# Mutating a minibinder against a bacterial isochorismatase hydrolase

Target, a bacterial isochorismatase hydrolase: MTKTALIIVDMQNDFVLPNAPHCIEGAVPIIPNIQKVLYTFREKLLPVFHVYREYRADGSDIEKTRLDDFLGGTKYCVPRTKGCEIIDGLSPMDGEYRIVKNRFSGFMNTELDFILRRLKIERIVVCGIQYPNCIRATIYDGIALGYDVTLVTDATAAQTEEIAQANIMDIRNIGVECISTELLIEQA

Starting binder, 66 residues: SDEELIARNREEVEKLPDLLRAEFSDDNTGSLKKAGYSSLEDFLEKQKEEMSEHIDKIAKRLAERQ

Structure prediction before any mutation:
């Protein structure tokens, strides 16, 4: 039995809600599939990692290319704001992991790899938002770090379907298993 | 406990509709329509059915392990 963990990426109010400043158009429709995967992992007592973004309000830890927009517009993912919180329906449970990042990859400058290694995880199952950004970067790092990686394609979203399909093609080409929510639940 | 897990998952499913009703209006449902739902309420009704069935299957599996 391959030791498997669930990685849910950036399902935060500032990215998911339809009036949010950085809403990902495809985010709300995938929530039921993420819930199915999450509740199945909870049933199986498999580790769950909630990976989410925080930016200090002064912009000191945001990516250089986002700084001007952040300071000059609506600030987002600021700690202790409603926008920064993970959306209702996917709230972390006691015993689940919270991984705070300020870059695209869930691995970059976080404790994710350390905790996964300590738990002897061999396979990560990735879902959430957004295909060309945090999902892509996290998956590519996961492969580079030697994990088996599964992408749950209908529990992951992008701004458009065309963007999603382009990223699925690239991700599949580097050896990632790309499967549906229902097939993942059958395997679990 | 198994009962606490099931209760927590049901609670989470029930919180989402009120949040989405507060955030959607008639003019921002385009993403739901692209996903095949005729309205927010259509999405919420189907989501409720799917999640209830899924949680019931989990509860049945946990009970069978007793």
């Amino acid at each position: 039995m391959t030791k498997t963990a669930l990685i849910i990426v950036d399902m935060q109010n500032d990215f998911v809600l339809p009036n949010a400043p950085h809403c990902i158009e495809g985010a709300v429709p995938i929530i039921p599939n993420i819930q199915k995967v999450l509740y199945t992992f909870r049933e199986k007592l498999l580790p769950v990692f909630h990976v989410y973004r925080e930016y200090r309000a002064d912009g000191s830890d945001i990516e250089k290319t986002r700084l001007d927009d952040f300071l000059g517009g609506t600030k987002y993912c600021v700690p202790r704001t409603k926008g920064c919180e993970i959306i209702d329906g996917l709230s972390p449970m006691d015993g689940e992991y919270r991984i705070v990042k300020n870059r695209f990859s869930g691995f970059m400058n976080t404790e994710l790899d350390f905790i996964l290694r300590r738990l002897k995880i061999e396979r990560i199952v990735v879902c959430g938002i957004q295909y060309p950004n945090c999902i892509r970067a996290t998956i590519y790092d996961g492969i580079a770090l030697g994990y088996d990686v599964t992408l749950v394609t209908d529990a992951t979203a992008a701004q458009t379907e065309e963007i999603a399909q382009a990223n699925i093609m690239d991700i599949r080409n580097i050896g990632v298993e790309c499967i549906s929510t229902e097939l993942l639940i059958e395997q679990a | 406990s198994d009962e606490e897990l099931i209760a927590r998952n049901r609670e989470e499913v029930e919180k989402l509709p009120d949040l989405l009703r507060a955030e959607f209006s008639d003019d921002n449902t385009g993403s739901l329509k692209k996903a095949g739902y005729s309205s927010l309420e259509d999405f919420l009704e189907k989501q409720k059915e799917e999640m209830s069935e899924h949680i019931d299957k989990i509860a049945k599996r946990l009970a069978e392990r007793q």

The site comprises a helical face of the target, running from V28 to K44, and neighbouring loops that carry L17 to N19, E25 and I87 to M93. The binder covers it with three helices and a connecting loop. Every structure and effect described here is a model's prediction, untested by experiment. Each candidate is made by mutating the incumbent, the best binder so far, and is judged against it.

1. The F24M + L62F variant shows poorer predicted binding. In the binder's loop, F24 lies against target P18 and V28, whereas methionine keeps only P18. In helix 3, F62 meets target E43 just as leucine does. The lost aromatic packing is a plausible cause, although the mutations are not separated. The starting design remains the incumbent.

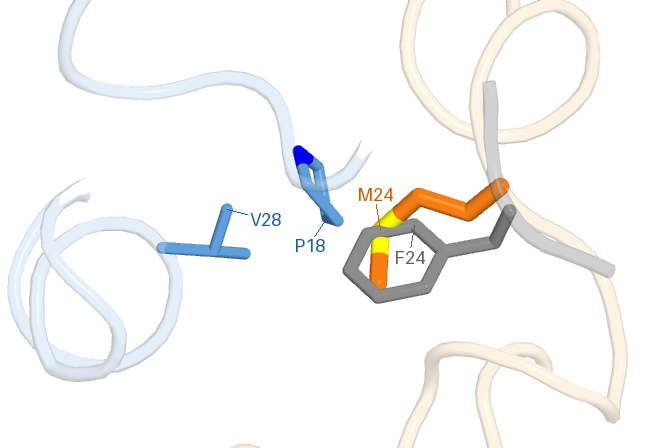
F24M beside target P18 and V28, with the old side chain gray, the new one orange and target residues blue. Only one of the repeated predictions is pictured each time, with dashes for its possible hydrogen bonds; the discussion ignores those that don't recur across predictions.

2. The binder bearing L16D is predicted to stick to the target far worse than the incumbent. L16, in helix 1, rests on target I31 and I87. Aspartate leaves both and only grazes target Q35 and G89, while the polar contacts of binder N9 and E12 rearrange. A short, charged side chain is probably a poor partner for this hydrophobic patch, and leucine stays.

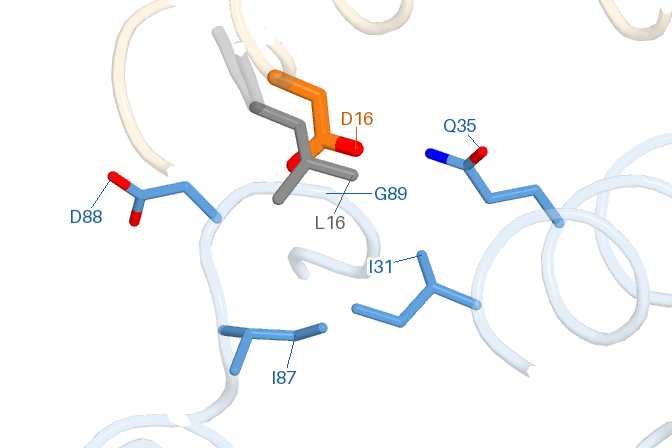
L16D among target I31, Q35, I87, D88 and G89.

3. After L62G, the binder is expected to lose affinity. Leucine lies along target E43, which glycine scarcely reaches. Glycine also tends to destabilize helices, so the cost may come from packing, from a looser helix 3, or from both. The mutation is dropped.

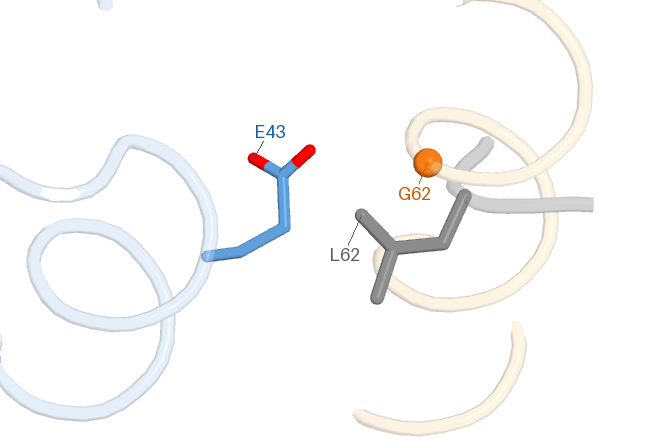
L62G beside target E43.

4. The computed effect of L5Y on binding is a reduction. L5, near the start of helix 1, touches target R42 and M93, but tyrosine retains only M93. Farther away, binder F43 and M51 lose contact with target P29 and P32, respectively, suggesting that the bulky ring shifts the whole binder. L5 is retained.

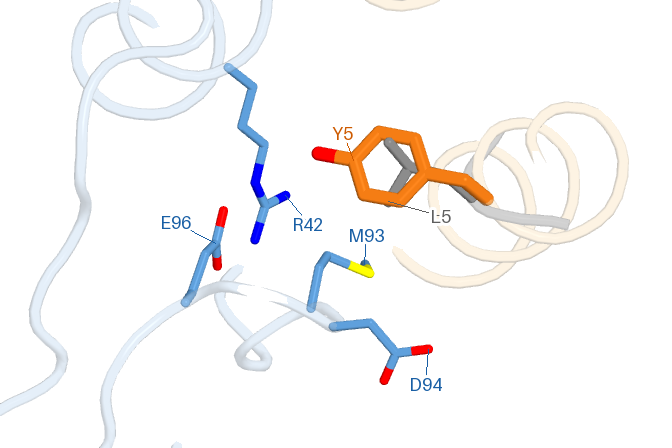
L5Y near target R42, M93, D94 and E96, with the old binder laid onto the new pose.

5. In comparison to the incumbent, the binder carrying K15H + L19D shows a predicted loss of affinity. Both positions are in helix 1. Histidine preserves the lysine's contact with target D88. Aspartate, however, gives up the leucine's packing against target L17, I87 and D88, and brings a negative charge close to D88. Repulsion is a reasonable explanation, though K15H may contribute. Neither mutation is kept.

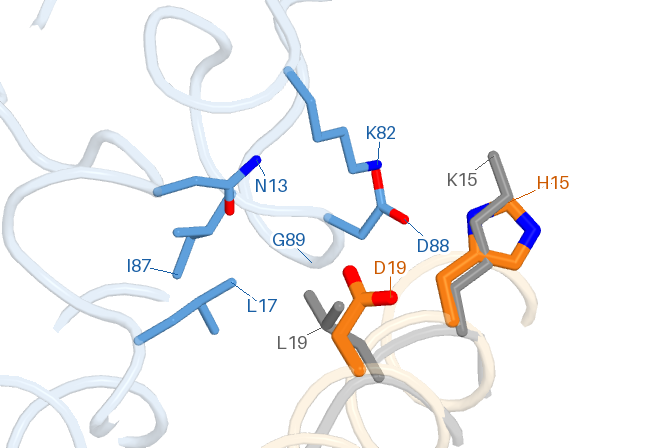
K15H + L19D amid target N13, L17, K82, I87, D88 and G89.

6. The K15F + L19V variant shows much poorer predicted binding. The model cannot place this candidate reliably, so its new contacts are unknown. Phenylalanine removes a positive charge beside target D88, and valine may be too short to reach target L17 and I87, but both explanations are conjecture. The incumbent stands.

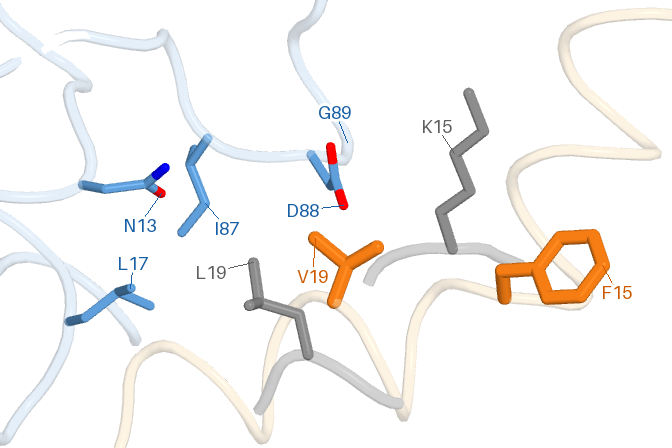
K15F + L19V, laid onto the earlier design's pose, near target N13, L17, I87, D88 and G89.

7. The binder bearing R8V + H54D is modelled as holding the target less well than the incumbent. R8, in helix 1, hydrogen-bonds to the backbone of target S91 and P92, while valine keeps only the packing on M93. H54, in helix 3, hydrogen-bonds to target T40 and the K36 backbone and touches I185; aspartate merely rests against K36. Either shortened side chain could account for the result, and both are discarded.

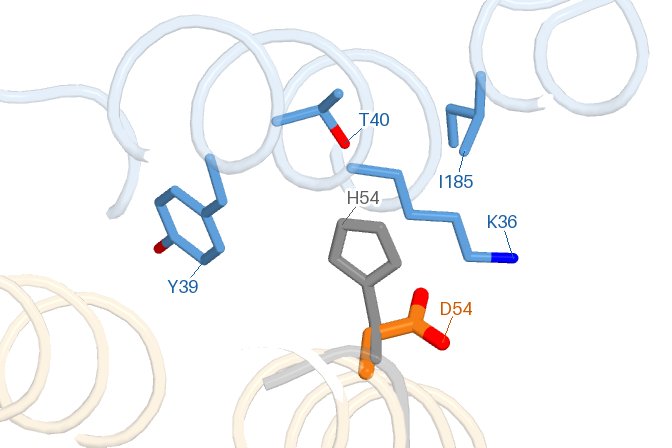
H54D with target K36, Y39, T40 and I185.

8. After N9L + L19Q, the binder is expected to gain affinity. In helix 1, L9 still lies against target Y39 but forfeits the asparagine's hydrogen bond to target R42. Q19 gives up target I87, keeps L17 and D88, and adds hydrogen bonds to target N13 and the D88 backbone. Leucine plausibly suits the aromatic ring, while a long, neutral amide can reach polar partners without repelling D88. The credit cannot be divided, and both mutations pass into the new incumbent.

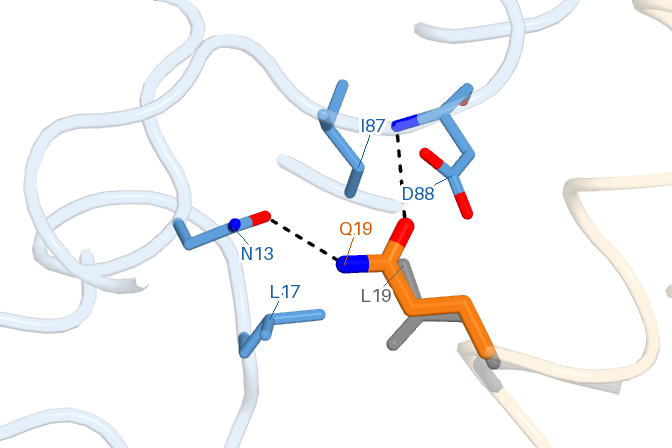
L19Q among target N13, L17, I87 and D88.

9. The predicted effect of K34E + I55V on binding is a large reduction. In the incumbent, K34 of helix 2 forms a salt bridge with target E25, and I55 of helix 3 rests on target Y39. The mutations would set acid against acid and trim a hydrophobic contact. No trustworthy pose emerges to show which matters, and the pair is rejected.

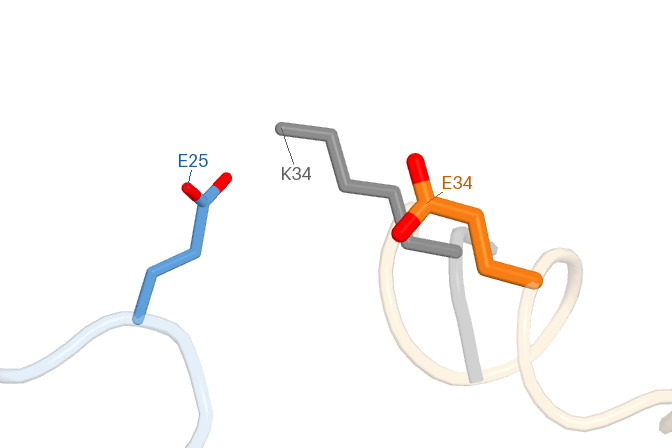
K34E beside target E25.

10. Relative to the incumbent, the binder carrying L20V + E50T shows a large computed loss of affinity. L20, in helix 1, touches target V28, and E50, in helix 3, pairs with target K36. Both replacements are shorter and β-branched, a shape less favorable in helices, and threonine has no charge. The binding geometry is uncertain, leaving these as possible causes only. Neither change survives.

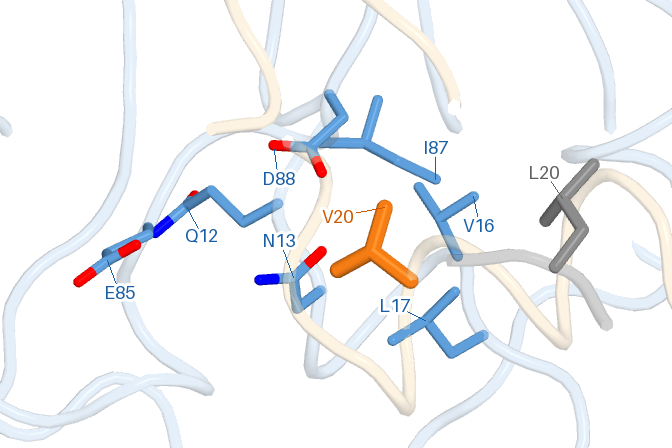
L20V, laid onto the earlier design's pose, with target Q12, N13, V16, L17, E85, I87 and D88.

11. The N28P variant shows weaker predicted binding. Asparagine and proline at this loop position both touch target P18, so the direct contact does not explain the decline. Proline may constrain the loop differently: binder E23 loses target P18 and binder K34 loses packing on target E25, although binder T29 gains it. N28 stays.

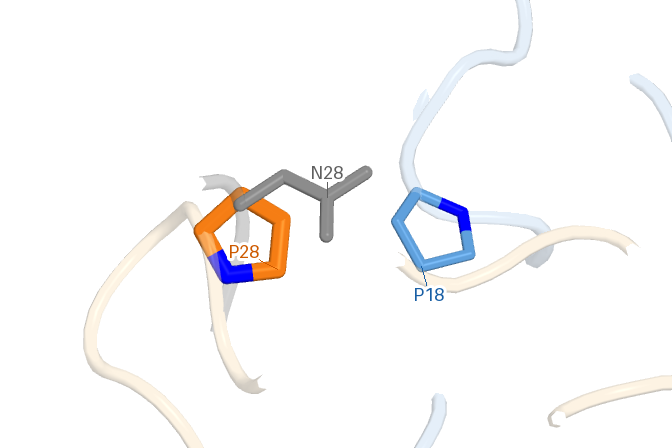
N28P beside target P18.

12. The binder bearing Q19W is predicted to grip the target far less well than the incumbent. Tryptophan replaces the amide that bonds to target N13 and the D88 backbone, and its rigid rings may not fit beside target L17. The pose is too uncertain to confirm this, but the single mutation shows that position 19 matters. Glutamine is kept.

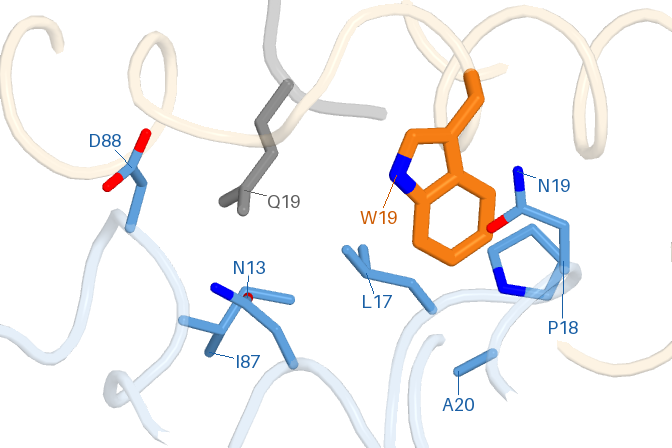
Q19W, laid onto the earlier design's pose, near target N13, L17, P18, N19, A20, I87 and D88.

13. After E50Q + R65M, the binder is expected to lose a great deal of affinity. Q50 exchanges the salt bridge to target K36 for a hydrogen bond. At the end of helix 3, methionine removes a like charge near target K44 but finds no lasting partner. Binder V13 and L16 also lose their packing on target Y39 and I87, respectively. The missing salt bridge may outweigh any relief of repulsion, though neither mutation is isolated. The incumbent is unchanged.

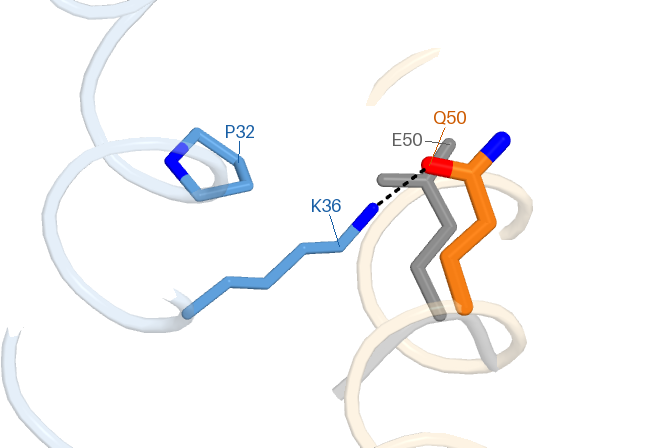
E50Q with target P32 and K36.

14. The modelled effect of E12Y + I58T on binding is a steep reduction. E12, in helix 1, hydrogen-bonds to the target loop at G89 and S91, and I58, in helix 3, lies against target Y39 and E43. Tyrosine could crowd the loop, and threonine offers less hydrophobic surface. Without a dependable pose the cause remains open, and both mutations are dropped.

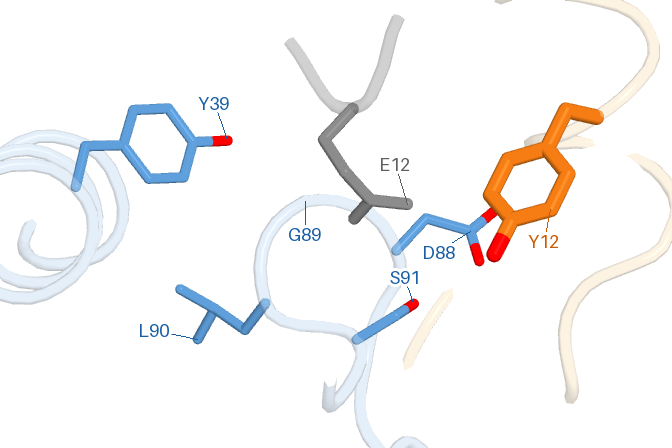
E12Y, laid onto the earlier design's pose, with target Y39, D88, G89, L90 and S91.

15. Compared with the incumbent, the binder carrying E50D shows a large predicted loss of affinity. Aspartate retains the negative charge but is one methylene shorter, and the model no longer settles on a pose. Charge alone therefore seems insufficient. Glutamate may be needed for its reach to target K36, or for its greater helix propensity, and it stays.

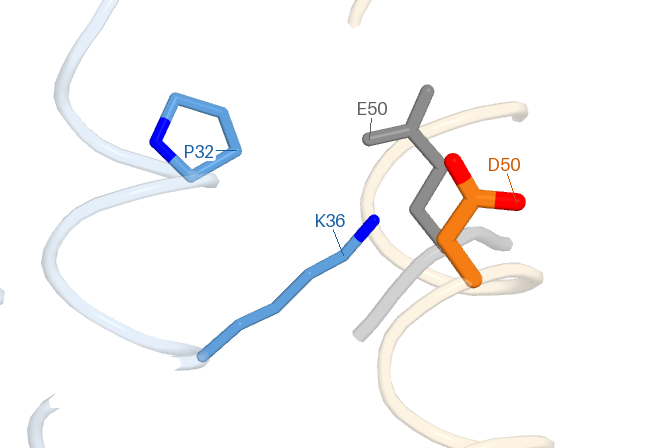
E50D with target P32 and K36.

16. The Q47Y variant shows better predicted binding. In helix 3, glutamine touches target P32 and hydrogen-bonds to target Q35. Tyrosine preserves both interactions and also packs against Q35, while binder E50 gains packing on target K36. The ring probably covers this helical surface more fully without sacrificing a polar group. That appears to outweigh losses elsewhere, including the hydrogen bond from binder E12 to target S91, and the candidate becomes the incumbent.

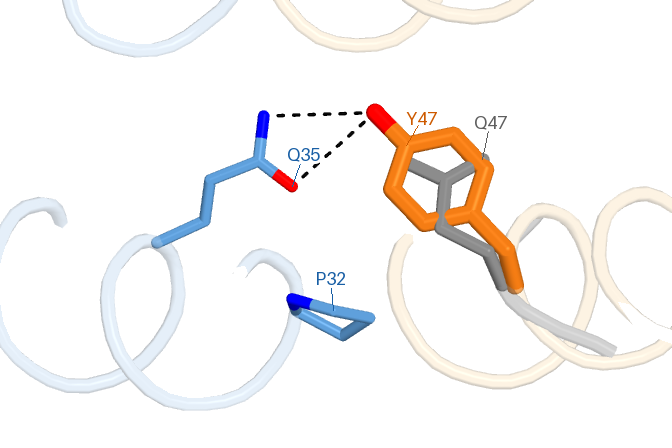
Q47Y beside target P32 and Q35.

The best design overall carries N9L + L19Q + Q47Y. It is predicted to bind far better than the starting design, and its interface is modelled with confidence.

Final binder: SDEELIARLREEVEKLPDQLRAEFSDDNTGSLKKAGYSSLEDFLEKYKEEMSEHIDKIAKRLAERQ

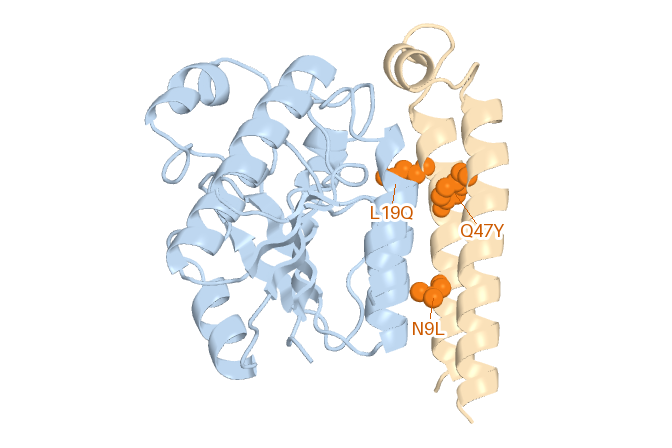
The final complex, with the target pale blue, the binder pale orange and the side chains that differ from the start as orange spheres.

For this target, the predictions favor hydrophobic coverage combined with polar groups of suitable length. Binder position 16 is best served by leucine against target I31 and I87, position 5 by leucine against R42 and M93, and position 47 by tyrosine over P32 and Q35. Position 50 favors glutamate opposite target K36, and position 19 a neutral amide that reaches target N13 and the D88 backbone. Evidence from paired mutations is less direct, but supports hydrophobic side chains at binder positions 9, 55 and 58 around target Y39, and the retention of binder F24, K34 and H54.

The predictions disfavor aspartate at binder positions 16 and 50, bulky rings at 5 and 19, proline at 28 and glycine at 62. Acids facing target D88 or E25 also appear best avoided, although those cases rest on paired mutations.